The binder covered a patch of a YCII-related domain-containing protein from a Nitrososphaeria archaeon, where a helix ended in a short turn and a strand, with another loop alongside. The binder was a nanobody, numbered here sequentially along its chain. Every structure and outcome below was a model's prediction, not an experimental result.

Target sequence: MGMEQHYYVVILEPVGDQSEAAKHRAEHLAYLEEQKRRGKLLLGGRFTDGSGGMYILLVSDRTEAEEIANKDPYCRLGFRAPKIKEWERTF

Starting nanobody: DVQLVESGGGLVQPGGSLRLSCAASGRTDSIAIMGWFRQAPGKEREFVVAINRYGYAADAVSLEGRFTISRDNAKNTVYLQINSLRPEDTAVYYCASGALMIGESGRYSLDADYWGQGTLVTVSS

The predicted pose of the binder on its target:
């Protein structure tokens, strides 16, 4: 019964124009900071071409990754759609 | 405590058009994304399109723009305009609300928390 953790890459794909999403950036960042404090989020950032962002989760399973992604204000409000891939860390 | 009620289904000719409606009631402040699925006889239910509160839509690529969703936030209602109807569009159309995601195929999907009871669209000659 040890807790096994797995890595998940979450890519936040924009849905339509993002000008309204900008008003919710502080809420989005606060949500991610909370996930980082909980040890769930390892790295997060924006793509430099403006095409969205991504973060890496360390969580127990895909269901937990999906729950975290769907509660992100950007996803909950429908500005972004998460694409989630399990990832095996090599380095 | 969200109820979704579809209307507007019926019998139409090939090449015709139809507009479906879905009215949400109850705790509608929790509904950010509304959309549509359909289920043809003998087939799995498939995602059609969803729309967020700000009017931006995510659709199934296979429907090639024949389906247009719109939203009236004051009435908590979404509409699905179906144009150039074909016999293969015959299905029960379900309104749904939930979380928008991108699946492994790269296509949009909706992980629905709430479902309507459906409205039948029949396309016949």

Each round mutated the running best, initially the starting nanobody. Mutated positions are always the binder's, and the residues they touched are the target's.

Round 1 changed methionine 101 to tryptophan in CDR3, where Met101 lay against the target's Glu66, Pro82 and Ile84. Seemingly, the variant's predicted affinity was about the same as that of the running best. Trp101 touched only Pro82, so its broad ring may have offset the lost contacts. The mutation was not kept.

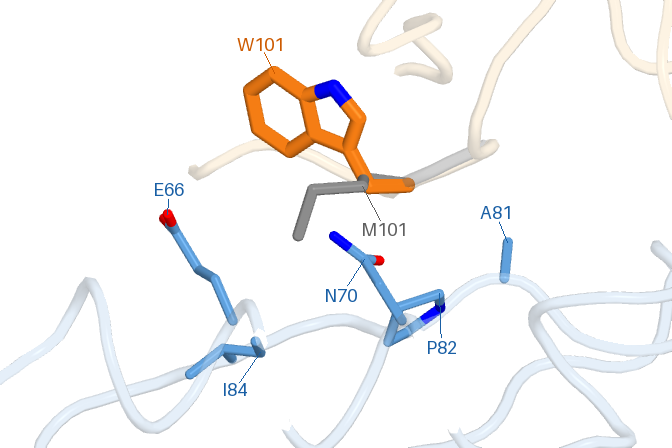
Methionine 101 (gray) to tryptophan (orange), with target residues including Glu66, Pro82 and Ile84 in blue. Only one of the repeated predictions is pictured each time, with dashes for its possible hydrogen bonds; the text counts only contacts that most of the models share.

Round 2 changed alanine 32 to methionine in CDR1 and tyrosine 54 to arginine in CDR2. Ala32 had rested on Leu77, and Tyr54 on Glu20 and Phe79. The pair was annotated as strongly affinity-reducing in the prediction. The model could not place the binder reliably. Crowding at 32 or loss of the ring at 54 could have been responsible.

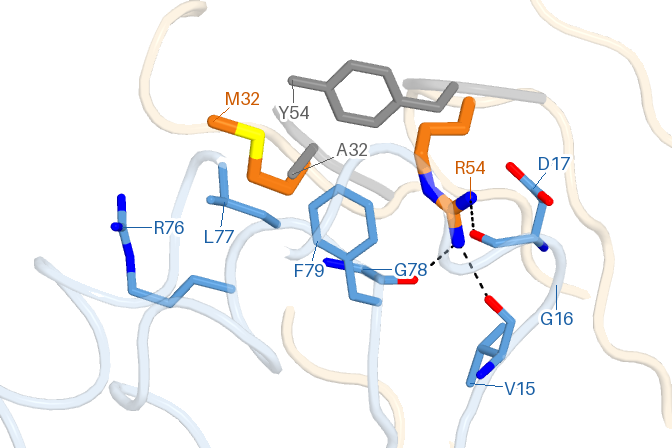
Tyrosine 54 to arginine and alanine 32 to methionine, near target Val15, Leu77 and Phe79.

Round 3 changed tyrosine 54 to threonine and, in CDR3, tyrosine 108 to aspartate. The first ring had met Glu20 and Phe79, the second Ala81. Under these mutations, predicted affinity moved sharply downward. No dependable binding mode emerged. Both replacements gave up aromatic surface, but their effects could not be separated.

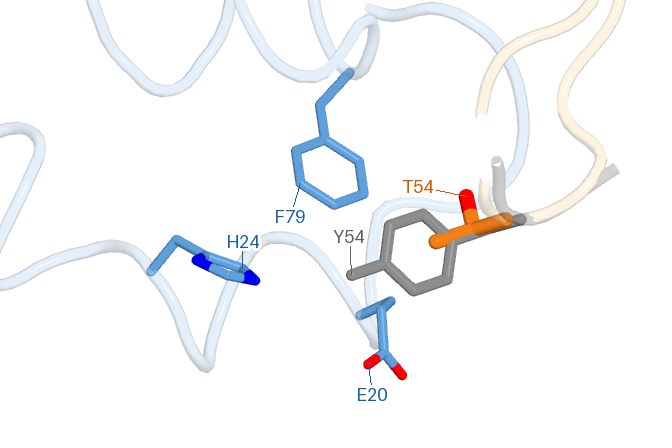
Tyrosine 54 to threonine, overlaid on the earlier pose, with target Glu20, His24 and Phe79.

Round 4 changed leucine 100 to valine in CDR3. Leu100 had sat against Val15 and Ala81. With valine in place, the binder was predicted to underperform the running best by a wide margin. Its placement became uncertain, perhaps because the shorter side chain could not span those two nonpolar residues.

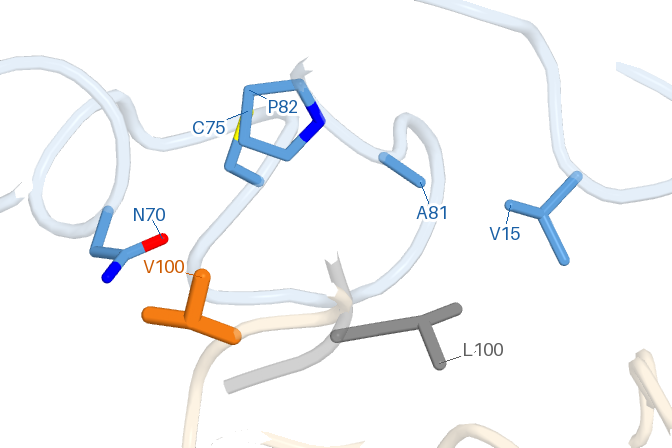
Leucine 100 to valine, overlaid on the earlier pose, near target Val15 and Ala81.

Round 5 changed tyrosine 54 to phenylalanine, removing the hydroxyl from the ring beside Glu20 and Phe79. Computed affinity appeared level with that of the running best. Phe54 kept both contacts, suggesting that the hydroxyl contributed little. Tyrosine stayed.

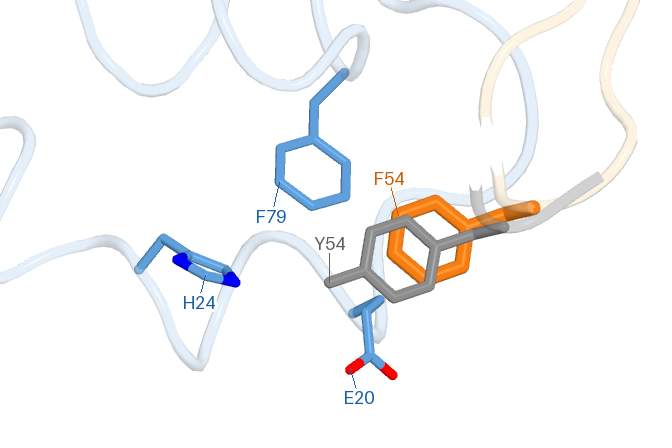
Tyrosine 54 to phenylalanine, with target Glu20, His24 and Phe79.

Round 6 changed leucine 100 to phenylalanine, again at the contact with Val15 and Ala81. The prediction marked this mutation as affinity-enhancing, and the variant became the running best. Phe100 held both partners and also reached Gly78. Glycine leaves backbone exposed for a flat ring to cover, and the order of valine, leucine and phenylalanine suggested a space that rewarded filling.

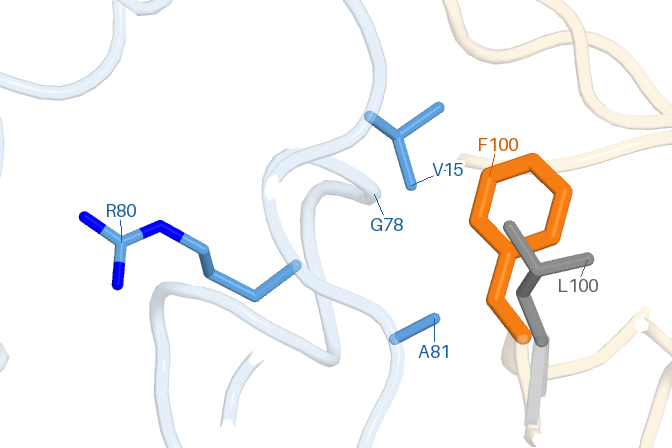
Leucine 100 to phenylalanine, with target Val15, Gly78, Arg80 and Ala81.

Round 7 changed alanine 32 to tyrosine, replacing the methyl group that touched Leu77. Under this mutation, modelled affinity fell steeply. The complex had no trustworthy arrangement. CDR1 probably approached the helix end too closely to admit a ring, and similar crowding might have affected methionine in round 2.

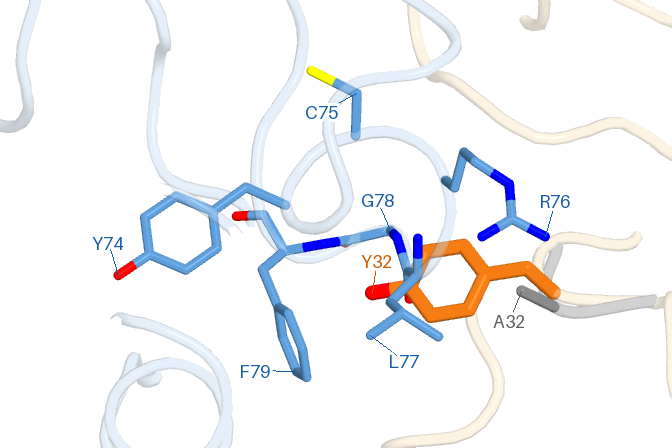
Alanine 32 to tyrosine, overlaid on the earlier pose, near target Arg76, Leu77 and Gly78.

Round 8 changed isoleucine 102 to valine in CDR3. Ile102 had contacted Glu13, Ala81 and Lys83, and its backbone had hydrogen-bonded to that of Pro82. With valine there, the binder roughly matched the running best in the prediction. All these interactions survived, so the extra carbon seemed dispensable. Isoleucine was retained.

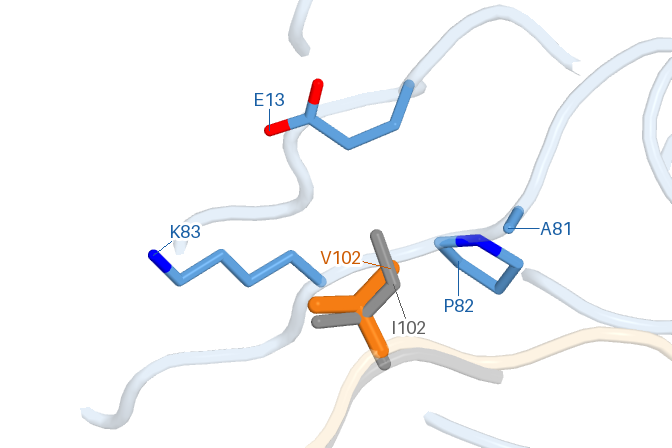
Isoleucine 102 to valine, with target Glu13, Ala81, Pro82 and Lys83.

Round 9 changed tyrosine 56 to asparagine in CDR2 and glutamate 104 to aspartate in CDR3. Tyr56 had lain along Val15, Gly16 and Asp17, while Glu104 had formed a salt bridge with Arg62. The variant's predicted affinity came out higher, and it became the running best.

Asn56 hydrogen-bonded to the backbone of Val15 and Asp17 and touched Val15 and Phe79. Asp104 only grazed Arg62 and Ile84, and the binder's Asn52 gained a hydrogen bond to the Leu77 backbone. A small amide plausibly suited the loop's exposed backbone, although neither mutation was tested alone.

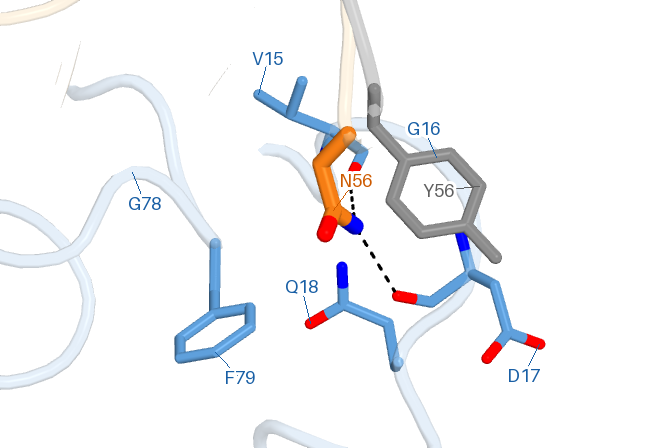
Tyrosine 56 to asparagine, near target Val15, Gly16, Asp17 and Phe79.

Round 10 changed asparagine 52 to proline in CDR2. Asn52 had leaned on Gly78 and hydrogen-bonded to the backbone of Leu77 and Gly78. The computed verdict was strongly affinity-reducing. The binder could no longer be positioned with confidence. Proline cannot donate hydrogen bonds and may also have distorted the loop.

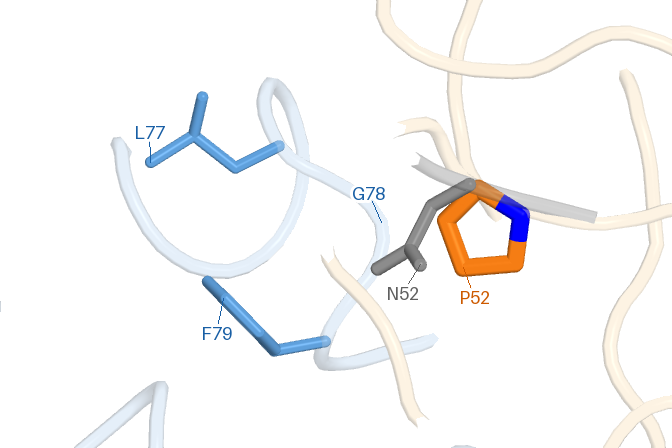
Asparagine 52 to proline, overlaid on the earlier pose, with target Leu77, Gly78 and Phe79.

Round 11 changed isoleucine 33 to asparagine in CDR1, where Ile33 covered Gly78. Under this mutation, predicted affinity dropped a long way. Asn33 merely brushed Cys75 through Gly78. The binder's Asn52 lost its bond to Leu77, Asn56 traded Phe79 for Gly16, and Ala99 picked up the target's Asn70. Losing nonpolar cover over Gly78 apparently unsettled the neighbouring contacts.

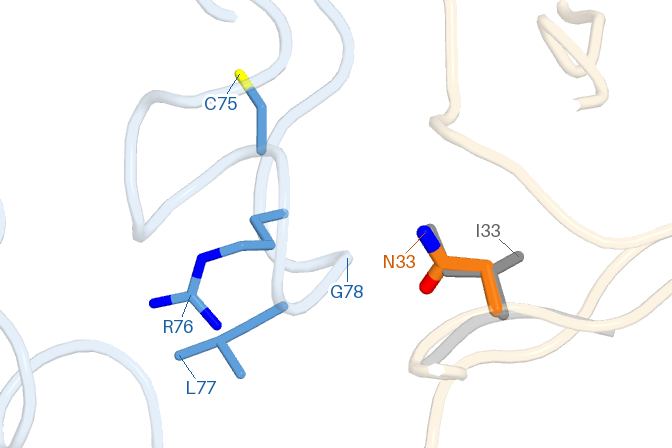
Isoleucine 33 to asparagine, with target Cys75, Arg76, Leu77 and Gly78.

Round 12 changed tyrosine 54 to arginine and glycine 103 to alanine. Tyr54 had touched Glu20 and Phe79, whereas Gly103 in CDR3 had no consistent partner. With both in place, the binder was predicted to fall far short of the running best. The model gave no convincing complex. All the variants lacking a ring at 54 had fared poorly, but each carried a second mutation, and here CDR3 may have needed glycine's flexibility.

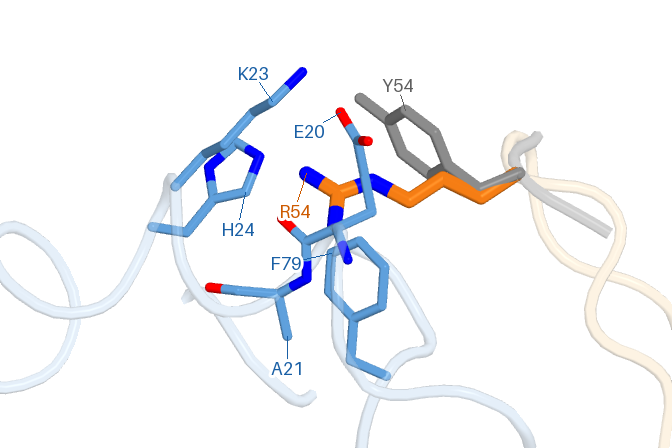
Tyrosine 54 to arginine, overlaid on the earlier pose, near target Glu20, His24 and Phe79.

Round 13 changed asparagine 52 to leucine, replacing the amide that bonded to Leu77 and Gly78. Expected affinity was far below that of the running best. The binding geometry was again unresolved. Leucine is close to asparagine in size and lacks proline's backbone constraint, so the missing hydrogen bonds were the likeliest shared cause.

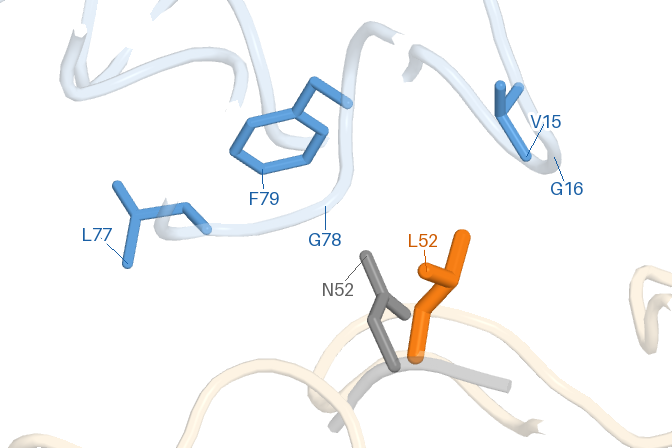
Asparagine 52 to leucine, near target Leu77, Gly78 and Phe79.

Round 14 changed isoleucine 33 to glutamine and asparagine 56 to isoleucine. Ile33 had covered Gly78, and Asn56 had bonded to Val15 and Asp17 while touching Phe79. The pair was annotated as affinity-reducing in the model.

Gln33 still touched Gly78 and hydrogen-bonded to the backbone of Cys75, Arg76 and Gly78, while Ile56 kept only its packing against Val15. The binder's Ala32 shifted from Leu77 to Arg76, Asp113 formed a salt bridge with that arginine, and Ala99 met Asn70. These gains apparently failed to repay the lost bonds at 56 or the added polarity at 33.

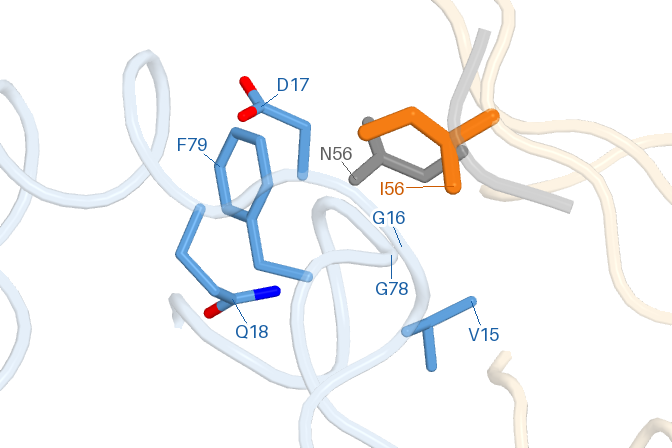
Asparagine 56 to isoleucine, near target Val15, Asp17 and Phe79.

Round 15 changed isoleucine 102 to leucine, at the position touching Glu13, Ala81 and Lys83 and bonded to Pro82. Under this mutation, predicted affinity hardly moved, and isoleucine stayed. Leu102 lost Ala81 but kept the rest. As with valine, the backbone bond seemed to matter more than the exact aliphatic shape.

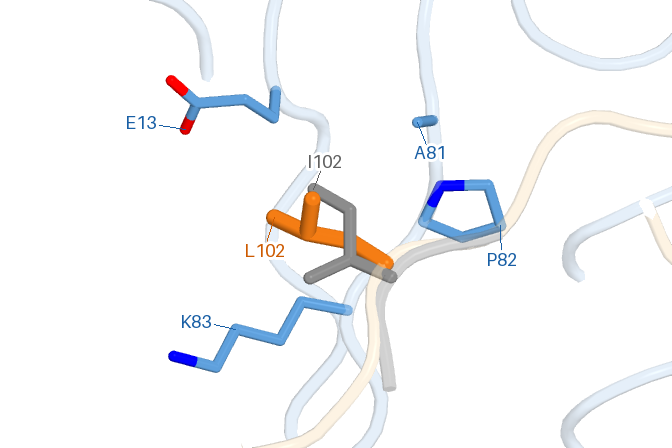
Isoleucine 102 to leucine, with target Glu13, Ala81, Pro82 and Lys83.

Round 16 changed methionine 101 to tryptophan on the updated running best, where Met101 only skimmed Ala81 and Pro82. With tryptophan in place, the binder was predicted to outperform the running best and replaced it. Trp101 touched the same residues just as lightly, so the contacts did not explain the gain. The contrast with round 1 suggested a dependence on the intervening mutations.

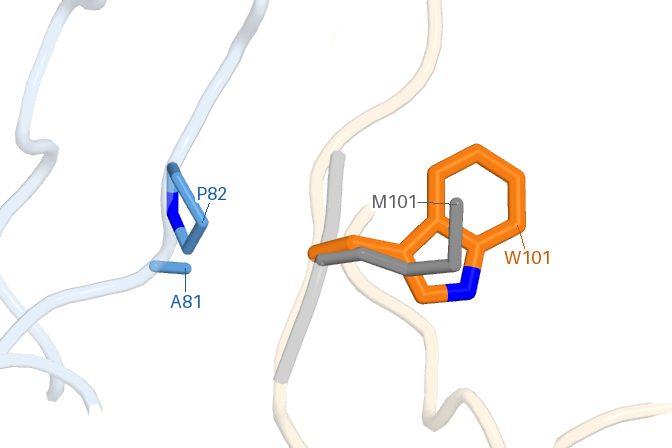
Methionine 101 to tryptophan, with target Ala81 and Pro82.

Round 17 changed isoleucine 33 to valine, trimming the side chain over Gly78. Computed affinity seemed about equal to that of the running best, which stood. Val33 made only faint contact with Gly78, so a branched nonpolar side chain appeared sufficient even without close packing.

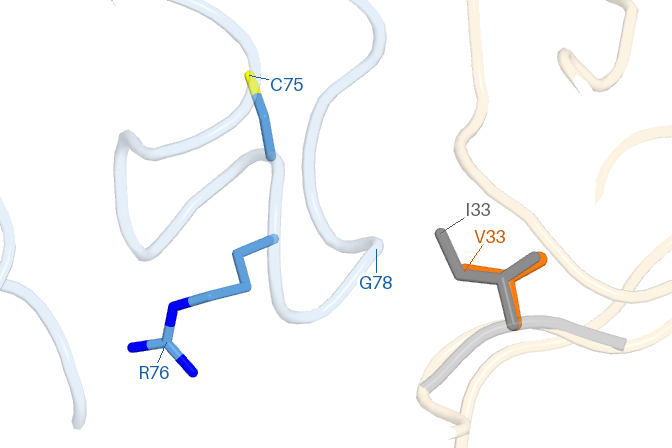
Isoleucine 33 to valine, with target Cys75, Arg76 and Gly78.

The overall best came from round 16 and carried tyrosine 56 to asparagine, leucine 100 to phenylalanine, methionine 101 to tryptophan and glutamate 104 to aspartate. It was predicted to bind far better than the starting nanobody, with a confidently modelled interface. In that model, the binder's Asp104 formed a salt bridge with the target's Lys85, and Tyr108 touched Ala81 and hydrogen-bonded to the Pro14 backbone.

Final nanobody: DVQLVESGGGLVQPGGSLRLSCAASGRTDSIAIMGWFRQAPGKEREFVVAINRYGNAADAVSLEGRFTISRDNAKNTVYLQINSLRPEDTAVYYCASGAFWIGDSGRYSLDADYWGQGTLVTVSS

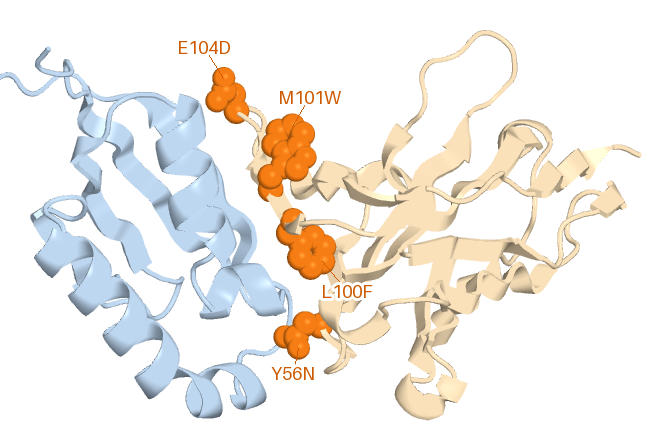
The final complex, with the target pale blue, the binder pale orange and the side chains that differ from the start as orange spheres.

For this target, the predictions favored hydrogen bonds to exposed backbone, flanked by well-fitted nonpolar side chains. Around the target's Leu77 and Gly78, they favored a small residue at binder position 32, isoleucine or valine at 33, and asparagine at 52. Phenylalanine at 100 best filled the space among Val15, Gly78 and Ala81. Position 102 accepted isoleucine, valine or leucine while its backbone bonded to Pro82, and 54 accepted tyrosine or phenylalanine against Phe79. Asparagine at 56 suited the Val15 to Asp17 loop, although its support came from paired mutations, and tryptophan at 101 helped only in the later background.

The predictions argued against bulk at 32, asparagine at 33, losing the amide at 52 and shortening the side chain at 100. Less certainly, they also argued against giving up the rings at 54 and 108.